# Side-chain changes at the interface between a nanobody and a DUF4440 protein

The target was a bacterial protein containing DUF4440, a domain of unknown function. The site approached by the nanobody combined a helical stretch bearing acidic side chains with strands and loops that presented methionine, leucine and isoleucine. All structures and rankings were computational predictions, based on a model's assessment of the interface, and none was measured.

Target sequence: MEISIQTQEIESLEKQLIEAIKKSDIPFLESVIHEDLRFIAPNGLIVTKEMDLDSHKNKTMLVESIVSKLEEIQIINDTAIVLIVYDTKGTMLGNPIEGRFRYLRVWKQFSNGYQIIAGSCIKIES

Starting nanobody sequence: QVQLQESGGGLVQAGGSLRLSCAASGSTLSDVRIGWYRQAPGKQREFVAISYKSTTEYAGSVKGRFTISRDNAKNTVYLQMNSLEPEDTAVYYCNVAGQFFDYWGQGTQVTVSA

Residues were numbered sequentially along each chain, without an antibody numbering scheme. In the starting complex, binder Tyr52 and Lys53 in CDR2 faced the helix carrying target Glu50, Met51 and Asp54. In CDR1, Val32 touched target Thr60, and Arg33 lay against target Leu45 and Met51. The binder's N-terminus and CDR3 together covered target Met61, Met92, Leu93, Asn95 and Ile97. Each mutant was made by changing the running best, which was initially this starting design.

## 1. G98A

Binder Gly98 in CDR3, which only grazed target Met92, was changed to alanine. The mutant ranked about the same as the starting design and was not kept. The added methyl group rested on target Met92, but this small contact apparently counted for little by itself.

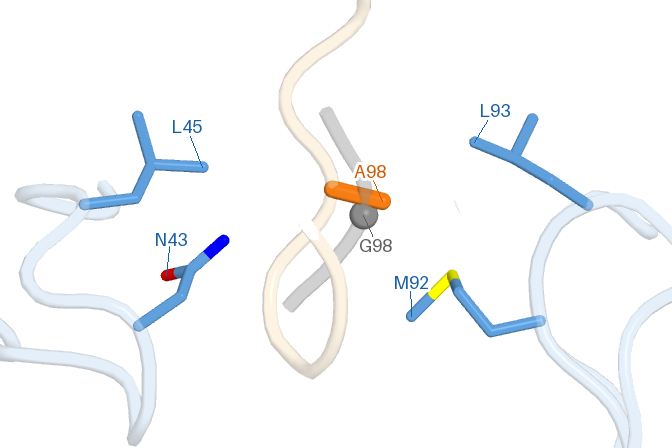
G98A is shown near target Asn43, Leu45, Met92 and Leu93, with the old residue in gray, the new one in orange and target residues in blue. In every panel, a dashed line is a polar contact in that particular model; the text goes by what most predictions agree on, which may be fewer bonds.

## 2. R33D and Y103Q

This mutant replaced binder Arg33, which lay against target Leu45 and Met51, and binder Tyr103, which hydrogen-bonded to the backbone of target Met92 and touched Met92, Leu93 and Asn95. The ranking was essentially unchanged, so the starting design stayed. Asp33 had no consistent partner, while Gln103 met target Ile97. New hydrogen bonds, from binder Tyr37 to target Asn43 and a backbone-mediated one between binder Phe100 and target Thr88, may have offset the losses.

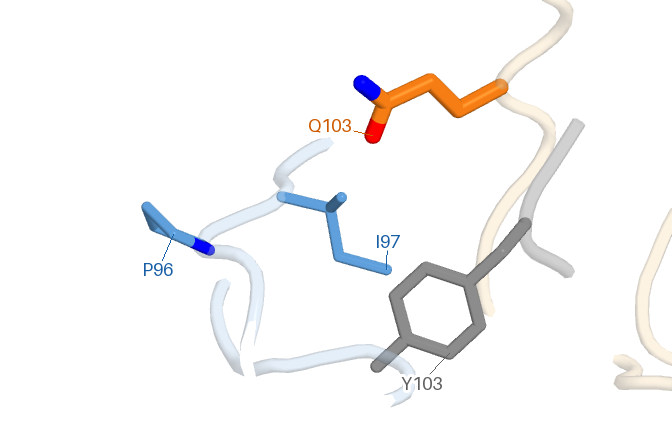
Y103Q is shown beside target Pro96 and Ile97, with the earlier binder superimposed on the new pose.

## 3. D31G and R33L

Both changes fell in CDR1, where Asp31 brushed target Asp54 and Asn58, and Arg33 contacted target Leu45 and Met51. The mutant ranked better and became the running best.

Gly31 formed a backbone hydrogen bond with target Asn58, and Leu33 retained the contact with target Leu45. Binder Leu29, Tyr37 and Phe47 gained contacts with target Leu93, Asn43 and Leu45, respectively, while binder Val2 lost its hold on Leu93. Removing a carboxylate near the acidic helix may have eased repulsion, and leucine plausibly suited its nonpolar neighbor, but neither change was tested alone.

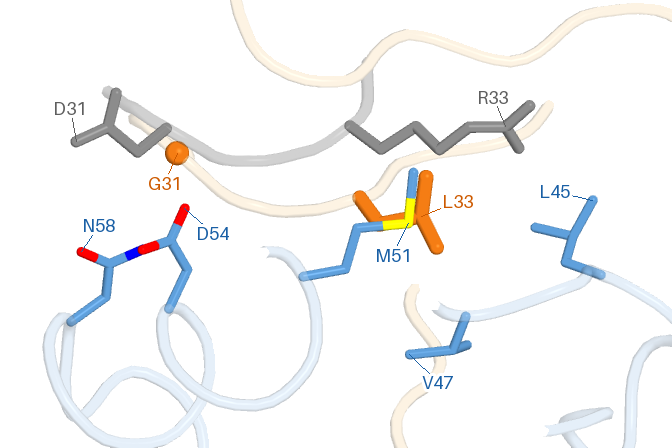
R33L and D31G are shown with target Leu45, Val47, Met51, Asp54 and Asn58.

## 4. A97K

Lysine replaced binder Ala97, a CDR3 residue in marginal contact with target Asn43. This single change ranked better and was carried forward.

Lys97 lay against target Leu45, and the pose shifted. The binder's N-terminus regained its contacts with target Leu93 and Asn95, including the backbone hydrogen bond from Val2. Meanwhile, binder Leu4 and Leu29 left target Leu93, and binder Gly31 lost its bond to target Asn58. No new salt bridge appeared, so the benefit probably came from the long aliphatic stem of lysine, the accompanying shift, or both.

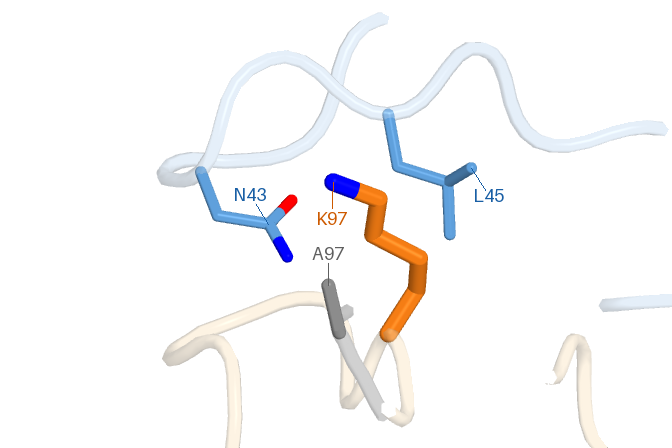
A97K is shown near target Asn43 and Leu45, with the earlier binder superimposed on the new pose.

## 5. S30Y, L33R and D102Y

Before these changes, binder Ser30 made a backbone hydrogen bond with target Asn58, Leu33 lightly touched target Leu45 and Met51, and Asp102 hydrogen-bonded to target Asn43. The mutant ranked far worse and was discarded. It could not be placed reliably on the target, leaving no contacts to explain the decline or to assign it to one change.

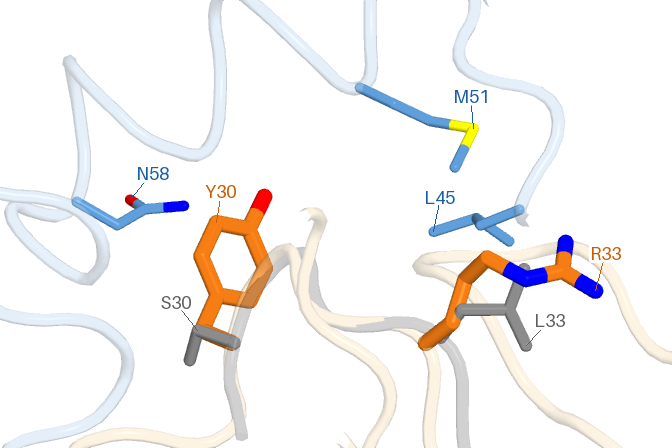
S30Y and L33R are shown with target Leu45, Met51 and Asn58.

## 6. Y52F, K53M and D102Y

Binder Tyr52 rested on target Glu50 and Met51 and hydrogen-bonded to Asp54 and the Met51 backbone, while binder Lys53 formed salt bridges with Glu50 and Asp54. Both were changed, along with binder Asp102, the partner of target Asn43. The combination ranked far worse than the running best, and no dependable pose emerged. Losing a hydroxyl and a positive charge opposite the acidic helix was a plausible cause, although D102Y, shared with mutant 5, could also have been responsible.

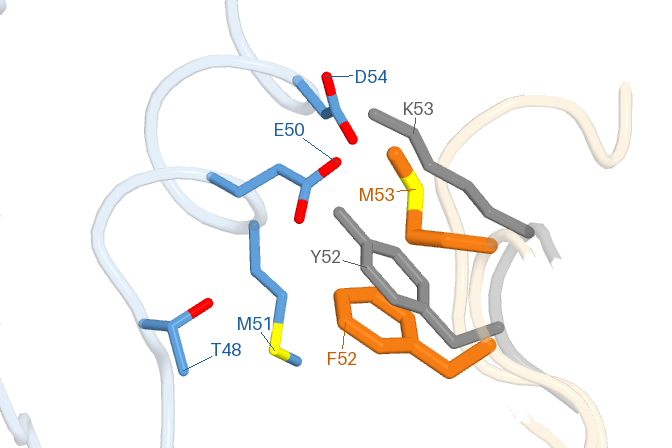
Y52F and K53M are shown near target Thr48, Glu50, Met51 and Asp54, with the mutant superimposed on the earlier pose.

## 7. F100R and Y103E

Charged residues replaced two CDR3 aromatics. Binder Phe100 had nestled against target Pro42, Ile97 and Phe101, and binder Tyr103 had bonded to the target Met92 backbone while touching Leu93 and Asn95. This mutant ranked far worse, and its position on the target was uncertain. Charges were probably ill suited to these largely nonpolar surfaces, though the two effects could not be separated.

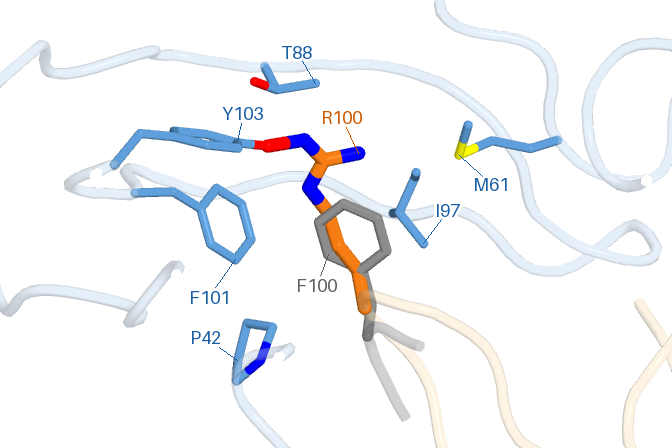
F100R is shown among target Pro42, Met61, Thr88, Ile97, Phe101 and Tyr103.

## 8. K53R, G98A and F101G

In the running best, Lys53 paired with target Glu50 and Asp54, Gly98 skimmed target Asn43, Met92 and Leu93, and Phe101 leaned on target Ile97. With all three changed, the design ranked better and became the new running best.

Arg53 preserved both salt bridges. Ala98 touched target Met92, and both Ala98 and Gly101 made backbone hydrogen bonds with target Asn43. Binder Gln99 and Phe100 reached target Met61, with Gln99 leaving target Ala41, Asn43 and Val47. Glycine may have allowed CDR3 to settle differently. G98A alone had been neutral in the starting design, but no individual change could be credited here.

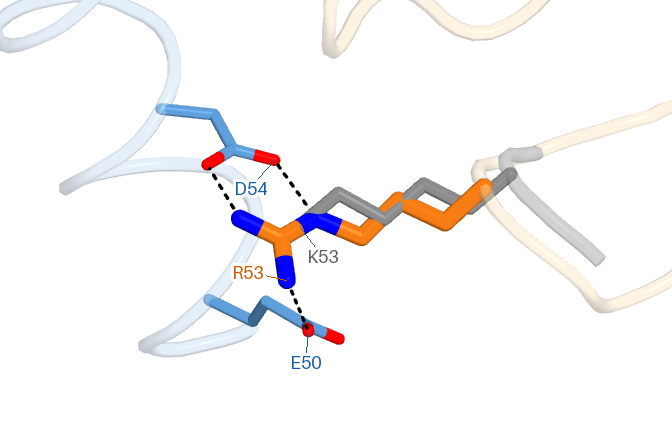
K53R is shown opposite target Glu50 and Asp54.

## 9. F100S

Binder Phe100, by now surrounded by target Pro42, Met61, Met92, Ile97 and Phe101, was changed to serine. The mutant ranked far worse and yielded no trustworthy pose. As a single change, it isolated the importance of this position: a small polar side chain presumably could not fill the hydrophobic pocket that the ring had occupied.

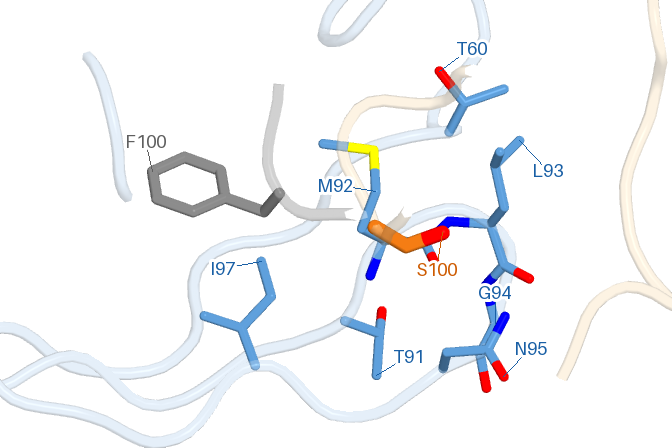
F100S is shown with target Thr60, Thr91 to Asn95 and Ile97, with the mutant superimposed on the earlier pose.

## 10. L33F

Phenylalanine replaced binder Leu33, which made only glancing contact with target Leu45 and Met51. The result ranked worse, and leucine was retained. The ring did engage both target residues, and binder Phe100 reached target Cys121. However, binder Lys97 lost target Leu45, and binder Tyr52 lost its packing and backbone hydrogen bond with target Glu50. The larger side chain seemed to gain its contacts at the expense of more useful ones.

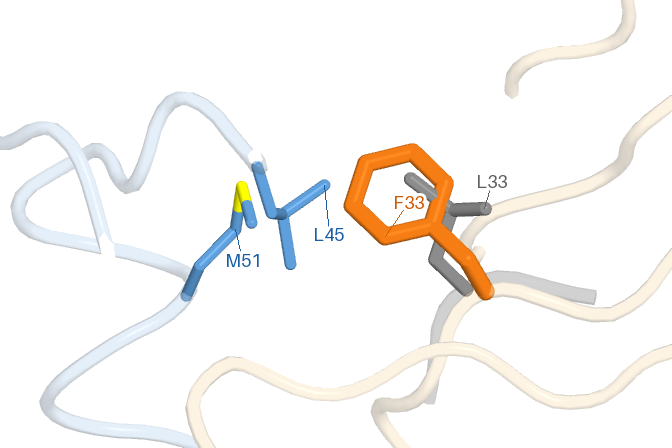
L33F is shown beside target Leu45 and Met51.

## 11. Y103V

Binder Tyr103, which bonded to the target Met92 backbone and lay against Leu93 and Asn95, was shortened to valine. This ranked worse than the running best. Val103 retained only target Leu93. Elsewhere, binder Ala98 replaced Ser27 against that leucine, and binder Asp102 replaced Gly101 in bonding to target Asn43. The reach and hydroxyl of tyrosine probably helped in this design, although mutant 2 showed that their loss could be absorbed in another setting.

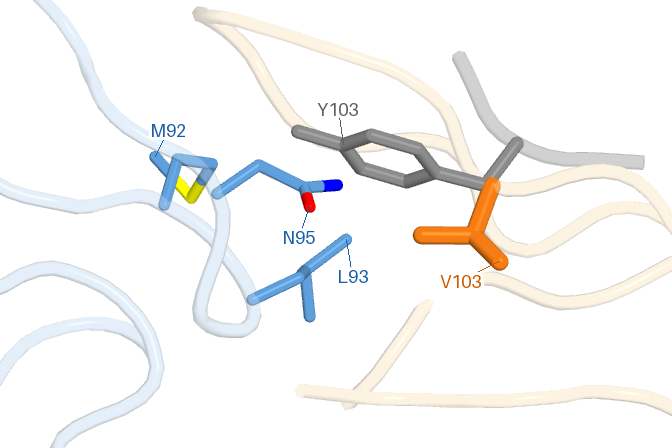
Y103V is shown with target Met92, Leu93 and Asn95.

## 12. Y52F and V96D

These changes removed the hydroxyl of binder Tyr52, which hydrogen-bonded to target Asp54 and the backbones of Glu50 and Met51, and put an acid at binder Val96, on the fringe of target Leu93. The mutant ranked far worse. It adopted a different pose, with Phe52 against target Glu11, Ser12 and Lys15 and Asp96 lacking a stable partner. Either the missing hydrogen bonds or the new charge near a leucine could have disfavored the original site.

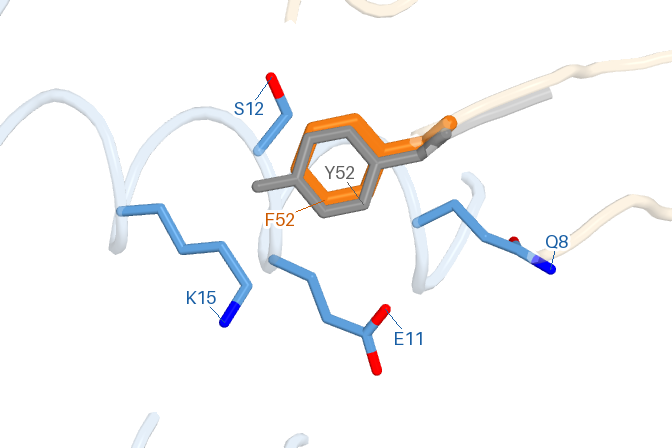
Y52F is shown with target Gln8, Glu11, Ser12 and Lys15, with the earlier binder superimposed on the new pose.

## 13. S30I and Q99V

Branched nonpolar residues replaced binder Ser30, which had a backbone hydrogen bond with target Asn58, and binder Gln99, which bonded to target Ser55 and touched Met61 and Met92. The mutant ranked about level with the running best and was not adopted. Ile30 kept the backbone bond and added packing against target Asn58, while Val99 met target Ala41 and Val47, apparently an even trade.

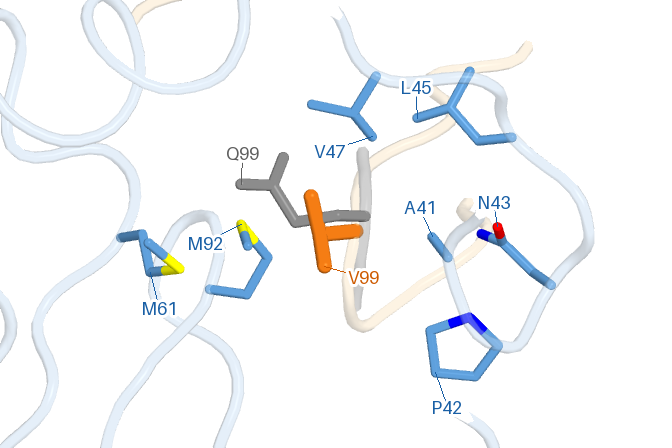
Q99V is shown among target residues including Ala41, Val47, Met61 and Met92.

## 14. S30I, S54E and Q99V

The same two changes were combined with S54E, at a CDR2 position without persistent target contact. Again the ranking hardly moved. Ile30 and Val99 repeated their contacts, and binder Glu54 found no partner, which probably explained why its charge was tolerated.

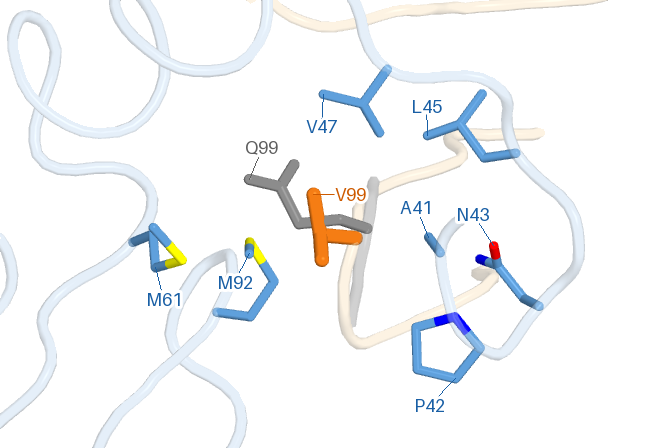
Q99V is shown with target Ala41, Pro42, Asn43, Leu45, Val47, Met61 and Met92.

## 15. I34V and Q99V

Here Q99V, which removed the side chain bonded to target Ser55, accompanied a change at binder Ile34, which did not regularly touch the target. The pair ranked neither clearly better nor worse. Val34 remained out of contact, and Val99 again settled against target Ala41 and Val47, suggesting that either set of partners served position 99.

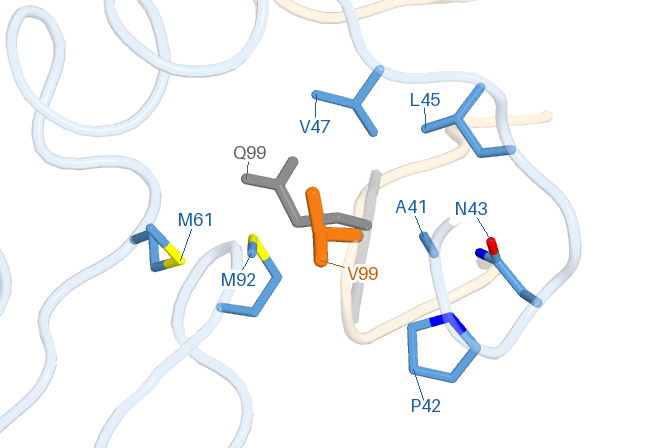
Q99V is shown near target residues including Ala41, Asn43, Val47 and Met61.

## 16. S30I and S54E

This mutant left Gln99 intact and changed binder Ser30, beside target Asn58, and the unengaged binder Ser54. It ranked much like the running best, which stayed in place. Ile30 both bonded to and lay against target Asn58, so the extra packing appeared to offer little even without Q99V.

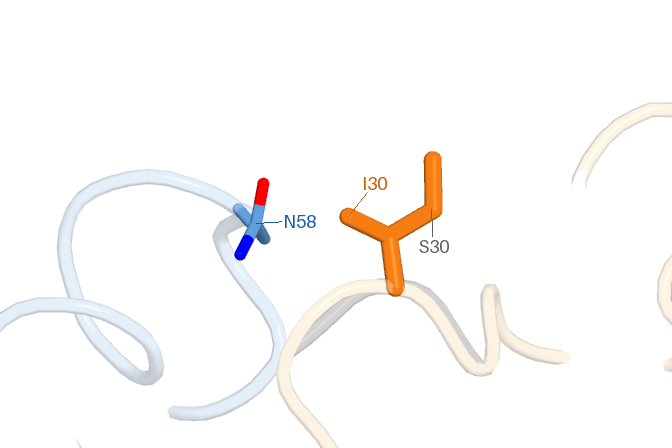
S30I is shown beside target Asn58.

## 17. S30I

Binder Ser30, with its backbone link to target Asn58, was changed alone. No appreciable difference in rank followed, and serine was kept. The hydrogen bond survived, as expected of an interaction that did not require the serine side chain.

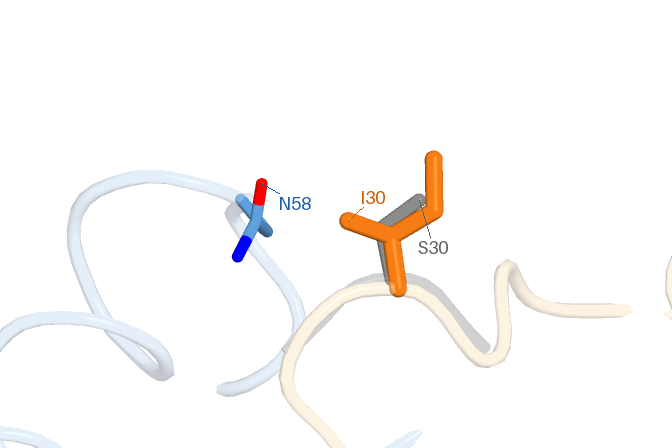
The single change S30I is shown with target Asn58.

## 18. G31D and F100Y

Aspartate was restored at binder Gly31, which lay at the edge of target Asp54 and Asn58, and a hydroxyl was added to binder Phe100 in the hydrophobic pocket. The mutant ranked far worse. Asp31 hydrogen-bonded to target Asn58 but brought its charge close to target Asp54. Tyr100 kept the pocket contacts and bonded to target Tyr103. Repulsion would agree with mutant 3, although burying a hydroxyl might also have been costly.

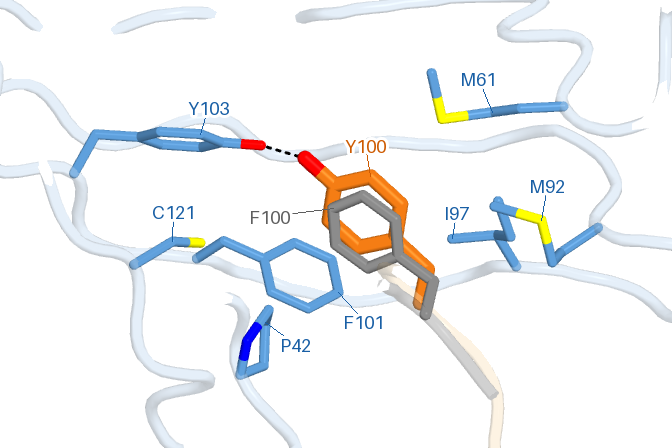
F100Y is shown among target Pro42, Met61, Met92, Ile97, Phe101, Tyr103 and Cys121.

## 19. S30H, Y52W and G101H

Larger residues replaced three hydrogen-bonding positions of the binder: Ser30 at target Asn58, Tyr52 at target Glu50, Met51 and Asp54, and Gly101 at target Asn43. The combination ranked far worse. Trp52 lay on the helix without hydrogen bonds, and the histidines scarcely reached the former partners. Binder Gln99 also exchanged target Met61 and Met92 for Val47. The lost bonds probably outweighed a new one between binder Asp102 and target Asn43, though no single change could be blamed.

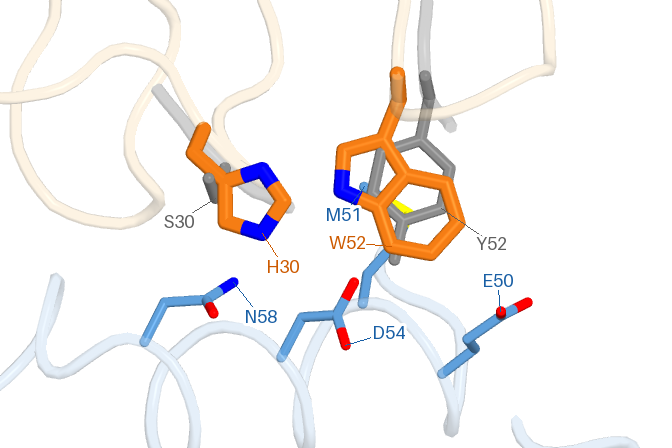
Y52W and S30H are shown with target Glu50, Met51, Asp54 and Asn58.

## The resulting design and the preferences of the site

Mutant 8 was the overall best, carrying D31G, R33L, K53R, A97K, G98A and F101G. It ranked far better than the starting design, and its interface was predicted with moderate confidence.

Final nanobody sequence: QVQLQESGGGLVQAGGSLRLSCAASGSTLSGVLIGWYRQAPGKQREFVAISYRSTTEYAGSVKGRFTISRDNAKNTVYLQMNSLEPEDTAVYYCNVKAQFGDYWGQGTQVTVSA

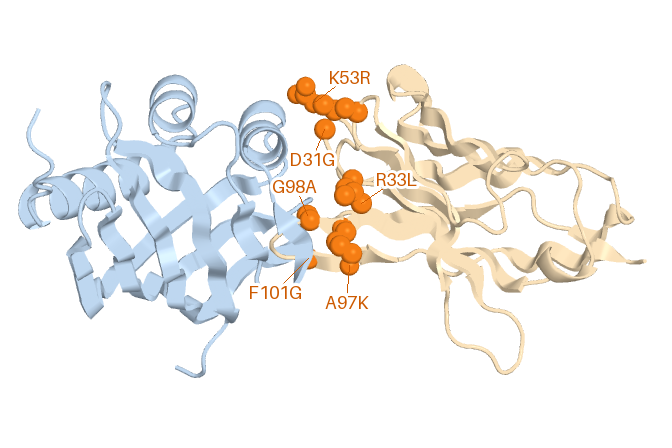
The whole final complex is shown with the target in pale blue, the binder in pale orange and side chains that differ from the start as orange spheres.

The predictions favored a binder that joined a hydrophobic anchor to a polar grip on the acidic helix. The clearest preference was for phenylalanine at binder position 100, among target Pro42, Met61, Met92, Ile97 and Phe101. Opposite target Glu50 and Asp54, the favored designs held a hydrogen-bonding tyrosine at binder position 52 and lysine or arginine at 53, although neither position was changed alone. Single changes supported lysine over alanine at 97 and leucine over phenylalanine at 33, both near target Leu45, and tyrosine over valine at 103, along target Met92 to Asn95. Small residues at binder positions 98 and 101 accompanied backbone bonding to target Asn43.

Binder positions 30, 34, 54 and 99 accepted isoleucine, valine, glutamate and valine, respectively, without benefit. The predictions argued against a small polar residue at 100 and, less directly, against a charge there, an acid at 31 or 96, tyrosine at 102, or loss of the Tyr52 hydroxyl. Added contacts did not by themselves improve predicted binding, particularly when they displaced existing hydrogen bonds.